# Side-chain swaps in an antibody Fv against an archaeal UPF0201 protein

The starting design is an antibody Fv modelled against the archaeal UPF0201 protein IPdc08_01048. All structures and binding outcomes here are computed, and none has been measured.

Target: MKISLKAVIYPTENSEKVSKAVKNIFPDLKLEVEKRKGYSVIKGKAKEIKALEKLYKMLRKEKILDTARNALMRTKQEDKVFFTINKQAAYVGRLNFSVESTLGAIEVEIEDGNIDVFIDWLAPETFEGKEI

Starting design: VH: DVQLQESGPSLVKPSQTLSLTCSVTGDSIFDNGWSWIRKFPGNRLEYMGYVDDDGDTYYNPSLKSRISITRDTSKNQYYLDLNSVTTEDTATYYCANLRGYYWGQGTLVTVSA VL: DIVLTQSPATLSVTPGNSVSLSCRASQSVSPFLHWYQQKSHESPRLLIKFATTLESGIPSRFSGSGSGTDFTLSINSVETEDFGMYFCQQLYELPYTFGGGTKLEIK

Computed backbone of the complex, before any changes:
């Protein structure tokens, strides 16, 4: 499994707040900040399922498994999925998969030879609001 | 089909470096990493580490500073180097893909004076 | 490290009978657990992936069950070729640790 994370930090944004937004969802990810011309980029990598444990728990606490599954299934290709998390929501400890900000989102890519097992683990199908 | 085969010495003296090669043949769309695992006398298995398709590595903390895993993509090979071996490193060494679907036949390495 | 405890250490069975082998994890790893068979002088052979999925080419008398911390490998009507060692491995957290094994032997 490969987990890749990227979030752009625009000049009008506070880099400490963007970093906190990322760490609220991915507390165990090791983050690097790369400076670019006119902006910065937070990058993170991990190679084990444990790095997604907080996300797994948040999806269930906020009862948004169906939304998350739809987002994953829309982007599934070969052995990859891609999804985005709203920065502003993440900063306050909430999950939102919309990309409605001109300042971008937290971009996450998951690559796994058994991507269907990953999708079913993270965001299983539900019946009457319960996991099945 | 993916096939893996270990090669290297069967006998190594204490304090030397144990060096093994894994030769990989065939295709696999599910694999992005290649592992080393060893089985001690008494049937205890230990996950040693891996190298992935980007060249990134993981080493078990129990072997940290003694282990190195490298690859040569042009030869379809990856390698284990274990430094400063003792008799406690006597084991059957396996190469395997990261997900555990494909294993080599294993090679017994004895560390003895 | 996640510790996997397999029990029993040795299981004696008459061919034709059914058995269950236990693997207990020190924390939840579900479903990221594999079961392997290893016969004398052979490499490990994957039997069950992700706790419950039978690997291609493995006889249907093998099945996996369990969730959370408790996992079971079941062999319905043991055959003589089934004798050997059985290991579980977790793939939730590095290092991807193994259980101590269960030896399945003829009674």

Binder residues carry HC (heavy chain) or LC (light chain), and unprefixed residues are the target's. Numbering is sequential along each chain, not by an antibody scheme.

In CDR-H2, HC D53 and HC D54 form salt bridges with K2, while HC Y50 lies against K47. In CDR-L1, LC P31 and LC F32 rest on the helical residue W121. CDR-L2 covers N114 and V117, and CDR-L3 runs along K47 to K50. Each trial modifies the incumbent, the best design so far.

## Trial 1: HC Y101R + LC P31Y + LC F32Y + LC Y92S

Predicted binding strength for this variant is far lower than for the starting design, which remains the incumbent. The swaps alter both CDR-L1 contacts with W121, replace the tyrosine that hydrogen-bonds to N114, and remove a ring from I49 and K50. No reliable pose emerges, so the cause stays unresolved.

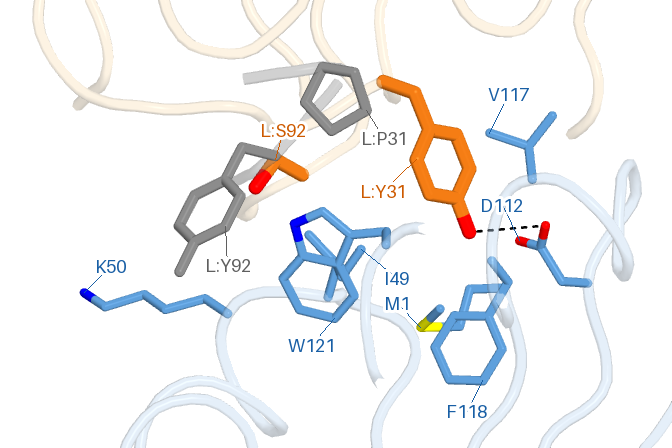
LC P31Y and LC Y92S near target I49, K50 and W121, with old side chains gray, new ones orange and target residues blue. In every panel, a dashed line is a polar contact in that particular model; the text counts only contacts that most of the models share.

## Trial 2: LC P31I + LC T53R + LC Y92F + LC Y96F

In silico, this variant's affinity improves over the incumbent, and all four swaps carry forward. LC I31 stays on W121, and LC R53 reaches V117 where threonine had no lasting contact. LC F92 trades its hydrogen bond to target E53 for packing, and its backbone now bonds to I49 as well as K50. LC F96 gives up a bond to the K47 backbone and leans on E48.

The heavy chain also gains contacts with K45 and K47. Broader packing may outweigh the lost hydroxyls, but no single swap can take the credit.

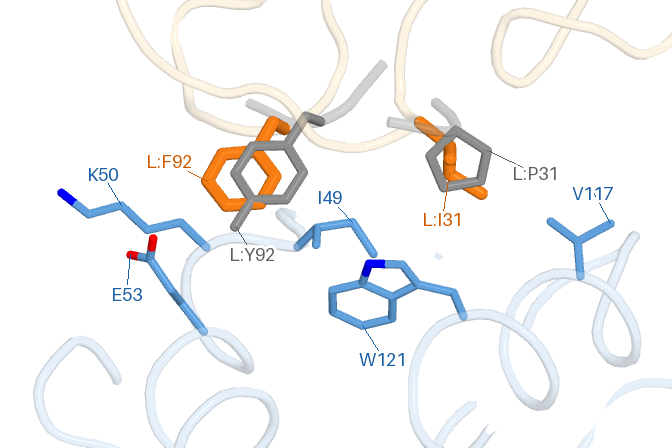
LC Y92F and LC P31I with target I49, K50, E53 and W121.

## Trial 3: LC I31H + LC F92L

When this pair is introduced into the incumbent, predicted binding declines sharply. Histidine puts a polar ring where isoleucine met W121, and leucine lacks the flat face that covered I49, K50 and target E53. Either could hurt, but the variant cannot be placed confidently.

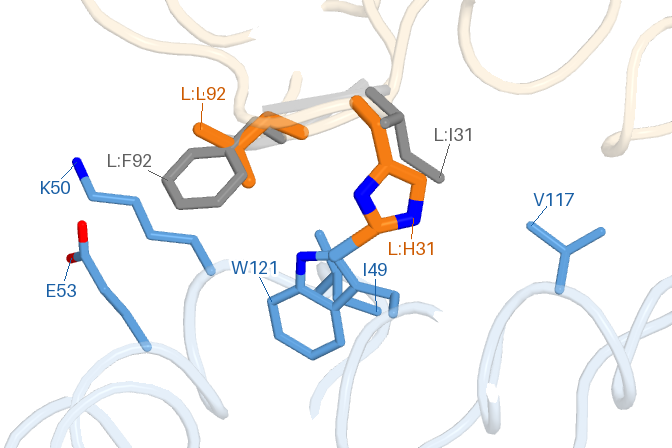
LC F92L and LC I31H with target I49, K50 and W121.

## Trial 4: HC N32Y + LC S30F + LC F50S + LC L94K

Following these swaps, the modelled complex is much less stable. LC F30 exchanges a hydrogen bond to W121 for packing against Y56 and W121, and LC K94 preserves the contacts with E48. However, LC S50 only grazes V117, where phenylalanine covered both it and N114, and K47 loses its contacts with HC 32 and HC L98. These losses plausibly outweigh the new packing.

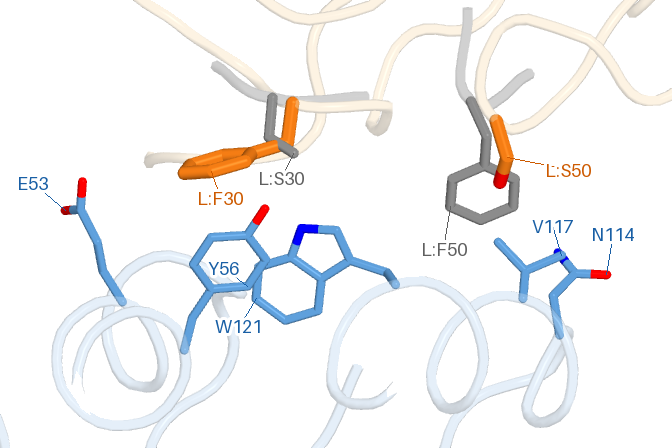
LC S30F and LC F50S with target Y56, N114, V117 and W121.

## Trial 5: HC D56Y + LC F32E

With this pair, the binder is expected to bind less tightly. HC Y56 touches K45 but cannot keep aspartate's salt bridge. LC E32 retains I49 and leaves W121 for F118, placing a charge in nonpolar surroundings, which is probably costly. LC F92 also loses its backbone bond to I49, although HC D53 gains a bridge to K47.

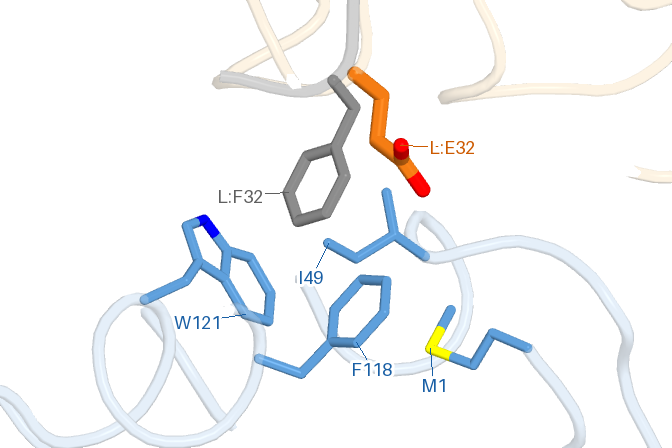
LC F32E among target M1, I49, F118 and W121.

## Trial 6: HC R99I + LC F92H

Computed binding strength for this variant is lower than for the incumbent. HC 99 is peripheral either way, brushing G113 before and M1 after. LC H92 keeps the backbone bonds and packing with I49 and K50 but no longer covers target E53. The smaller, more polar ring is the likelier cause.

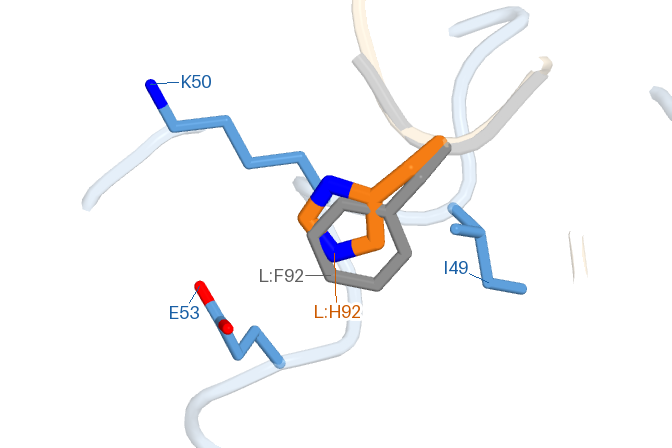
LC F92H beside target I49, K50 and E53.

## Trial 7: LC F32S + LC L94Y

In silico, affinity declines steeply relative to the incumbent. Serine removes the ring that met I49 and W121, while tyrosine adds bulk where LC L94 lay against E48. A cavity or crowding is conceivable, but there is no dependable pose to check.

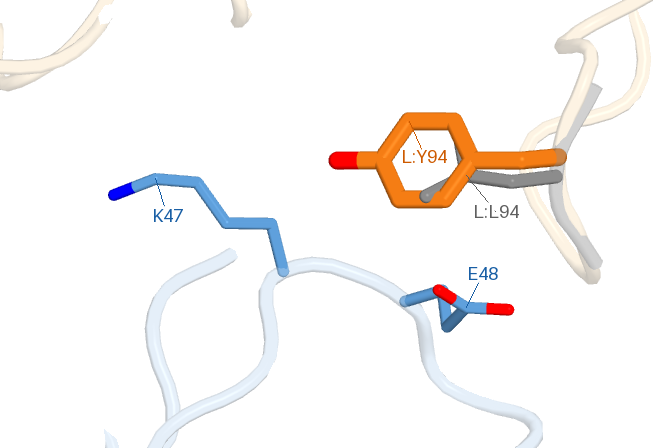
LC L94Y beside target K47 and E48.

## Trial 8: LC S30E + LC R53I

When these swaps enter the incumbent, predicted binding falls markedly. LC E30 keeps the hydrogen bond to W121 and adds packing, and LC I53 still touches V117, so the contacts do not explain the drop. Both swaps make the light chain more negative, which might be unfavorable near acidic target residues such as E53 and D120.

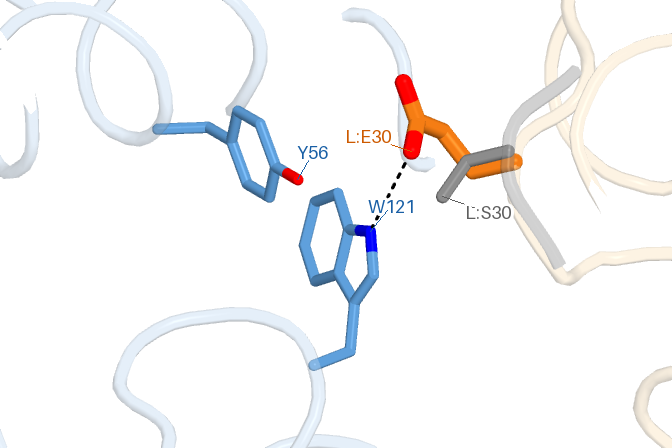
LC S30E with target Y56 and W121.

## Trial 9: HC N32L + HC Y50T + LC F32Y + LC K49F

Following these swaps, the complex is predicted to be far less stable. HC N32 and HC Y50 both engaged K47, LC F32 met I49 and W121, and the framework residue LC K49 skimmed N114. The new pose is too uncertain to interpret. LC F32Y has now appeared in two large losses, though never alone.

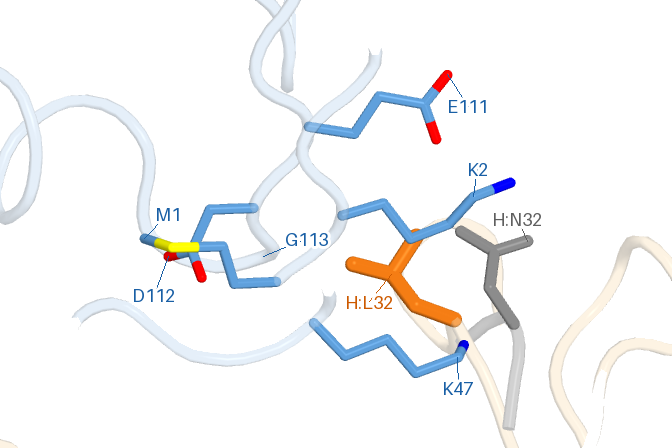
HC N32L near target M1, K2, K47 and D112.

## Trial 10: HC R99N + LC F32L + LC F92L + LC F96N

With this set, the binder is expected to bind much less tightly. HC R99 hardly met the target, but the three light-chain rings together covered E48, I49, K50, target E53 and W121. Losing so much aromatic surface is a reasonable explanation, although no trustworthy pose confirms it.

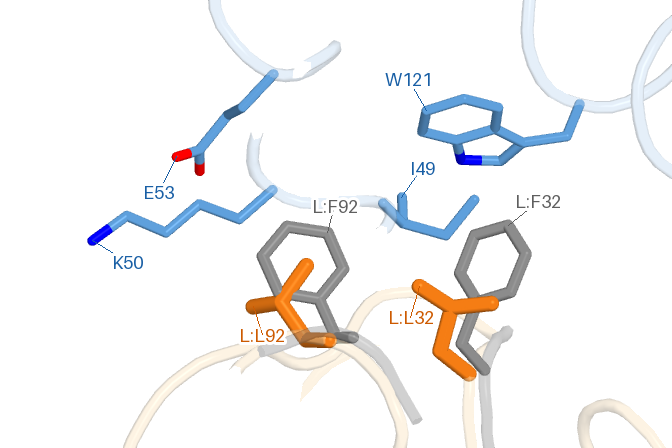
LC F92L and LC F32L, laid onto the earlier design's pose, with target I49, K50, E53 and W121.

## Trial 11: HC D54Y + HC Y101S

Modelled binding strength for this variant is far lower than for the incumbent. HC Y54 replaces salt bridges to K2 and K45 with packing against K2 and a hydrogen bond to E111. The short HC S101 loses the bond to N114. The binder shifts, and HC N32 and HC D52 let go of K47. New contacts, including a bridge from HC D56 to K2, apparently do not compensate.

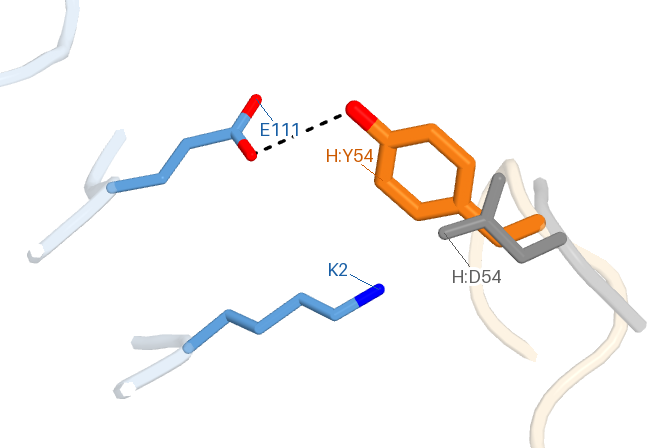
HC D54Y with target K2 and E111, the old binder laid onto the new pose.

## Trial 12: HC L98R + LC F50W

In silico, affinity drops far below the incumbent's. LC W50 keeps the contacts with N114 and V117. HC R98, however, puts a positive charge beside K47, where leucine had packed. Repulsion could explain why the pose moves, breaking contacts from HC N32 and HC D52 to K47 and the bridge from HC D54 to K45.

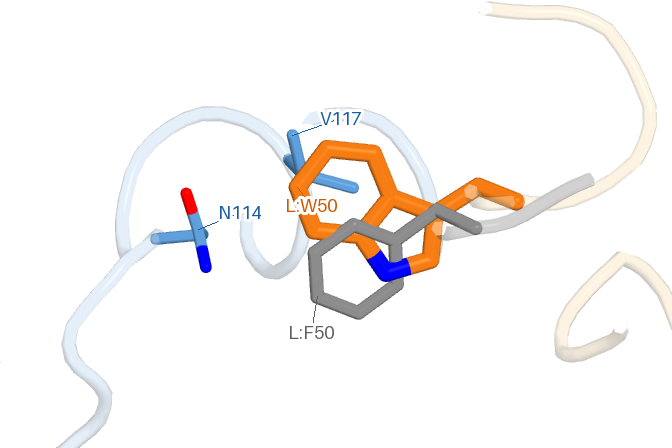
LC F50W beside target N114 and V117.

## Trial 13: HC N32D + HC D53E

When this pair is introduced, predicted binding improves, and the variant becomes the incumbent. HC D32 keeps the backbone hydrogen bond to K47 while adding negative charge nearby. HC E53, one methylene longer than aspartate, lies against K2 and bridges to both K2 and K47. Extra charge and reach both seem suited to this lysine cluster.

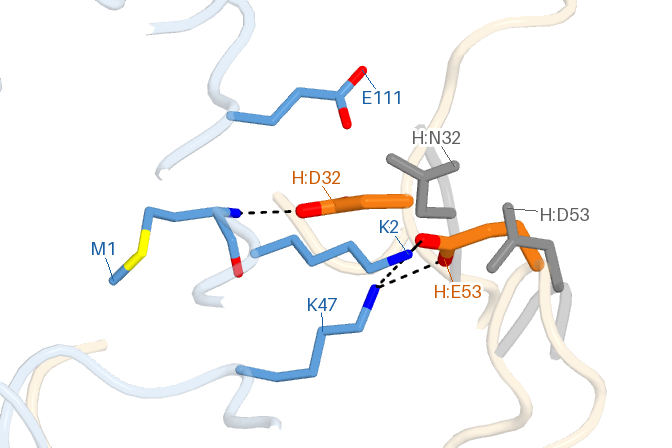
HC N32D and HC D53E with target M1, K2, K47 and E111.

## Trial 14: HC D32G + HC Y50L + HC L98P + LC S30A

Following these swaps, the computed complex is less stable. HC L50 still touches K47, but HC G32 and HC P98 do not, and LC A30 cannot make serine's hydrogen bond to W121. HC E53 loses its bridge to K47 and sits near the like-charged E111, while contacts with K45 thin out. A looser hold on the lysines probably contributes.

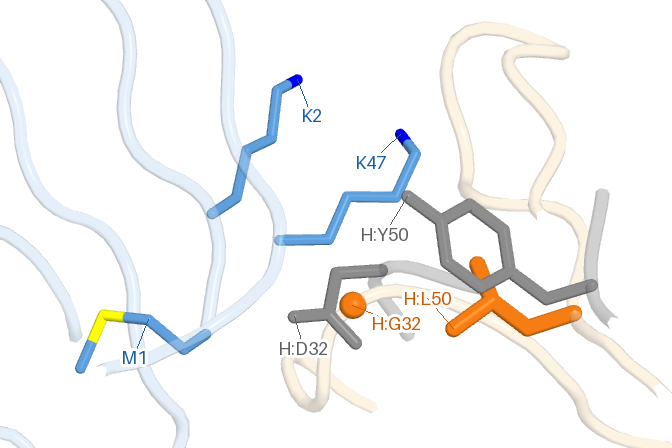
HC Y50L and HC D32G with target M1, K2 and K47.

## Trial 15: HC D52S + LC I31L

With this pair, the binder is expected to bind far less tightly. LC L31 stays on W121, but HC S52 loses the salt bridge to K45 and most of its contact with K47. HC D56 also stops packing against K45. The missing carboxylate is the likelier cause, and a new bridge from LC R53 to D116 does not rescue the variant.

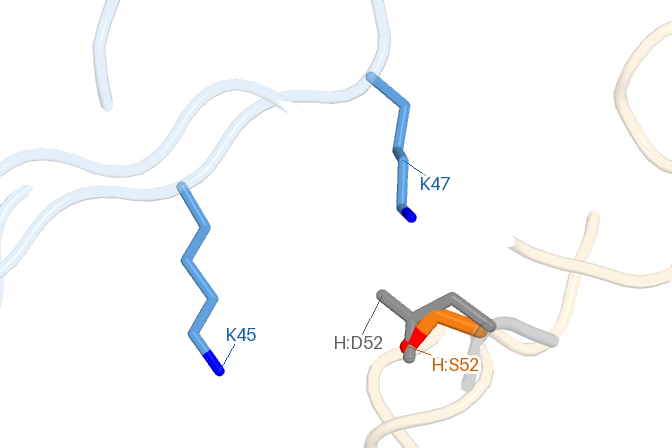
HC D52S beside target K45 and K47.

## Trial 16: LC S30Y + LC F32W

Predicted binding strength for this variant is higher than for the incumbent, and both swaps are kept. LC Y30 gives up serine's bond to W121, lies against target E53, Y56 and W121, and hydrogen-bonds to that glutamate. LC W32 retains I49 and W121 and extends to M1. The larger rings appear to cover this patch more fully, though their contributions cannot be separated.

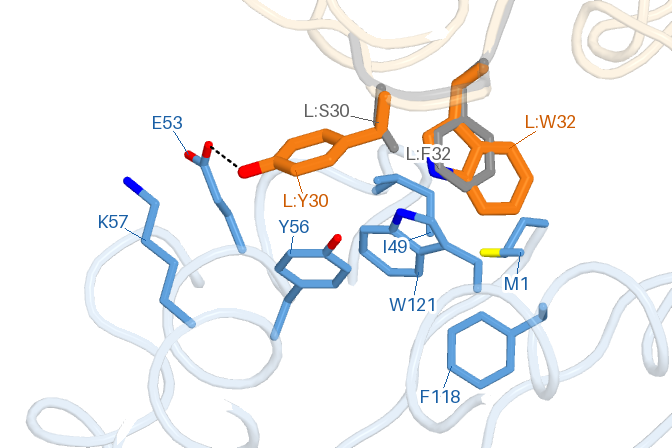
LC F32W and LC S30Y with target M1, I49, E53, Y56 and W121.

## The resulting design

The best design overall carries HC N32D + HC D53E + LC S30Y + LC P31I + LC F32W + LC T53R + LC Y92F + LC Y96F, from trials 2, 13 and 16. It is predicted to bind far better than the start, with a confidently modelled interface.

Final design: VH: DVQLQESGPSLVKPSQTLSLTCSVTGDSIFDDGWSWIRKFPGNRLEYMGYVDEDGDTYYNPSLKSRISITRDTSKNQYYLDLNSVTTEDTATYYCANLRGYYWGQGTLVTVSA VL: DIVLTQSPATLSVTPGNSVSLSCRASQSVYIWLHWYQQKSHESPRLLIKFATRLESGIPSRFSGSGSGTDFTLSINSVETEDFGMYFCQQLFELPFTFGGGTKLEIK

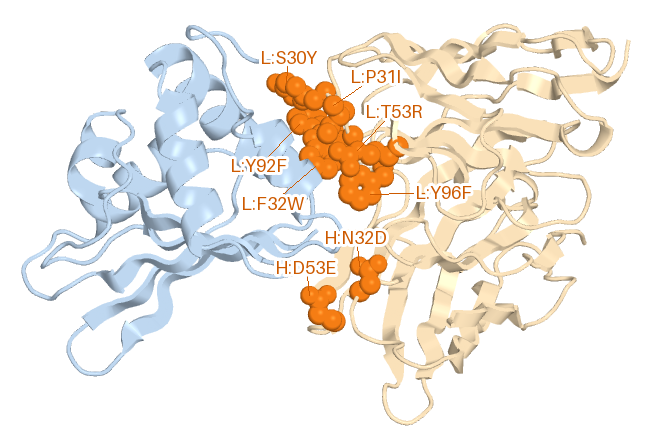
The whole final complex, with the target pale blue, the binder pale orange and side chains that differ from the start as orange spheres.

## What this target wants from a binder

Opposite K2, K45 and K47, the predictions favor acids: aspartate at HC 32, HC 52, HC 54 and HC 56, and glutamate at HC 53. Uncharged HC Y50 and HC L98 pack against K47, and HC Y101 hydrogen-bonds to N114.

On the helical patch around I49, Y56 and W121, they favor large rings and nonpolar packing, supplied by LC Y30, LC I31, LC W32 and LC F92. LC F50 and LC R53 cover V117, LC F96 meets E48, and backbone hydrogen bonds from LC F92 and LC L94 secure CDR-L3.

The predictions disfavor variants that remove CDR-H2 acids, put positive charge at HC 98, add acids at LC 30 or LC 32, or shrink the aromatic side chains at LC 32, LC 50 or LC 92. A ring is no guarantee, since variants with LC Y32 or LC F30 also fare poorly. Every swap is tested alongside others, so these preferences are inferences from combinations.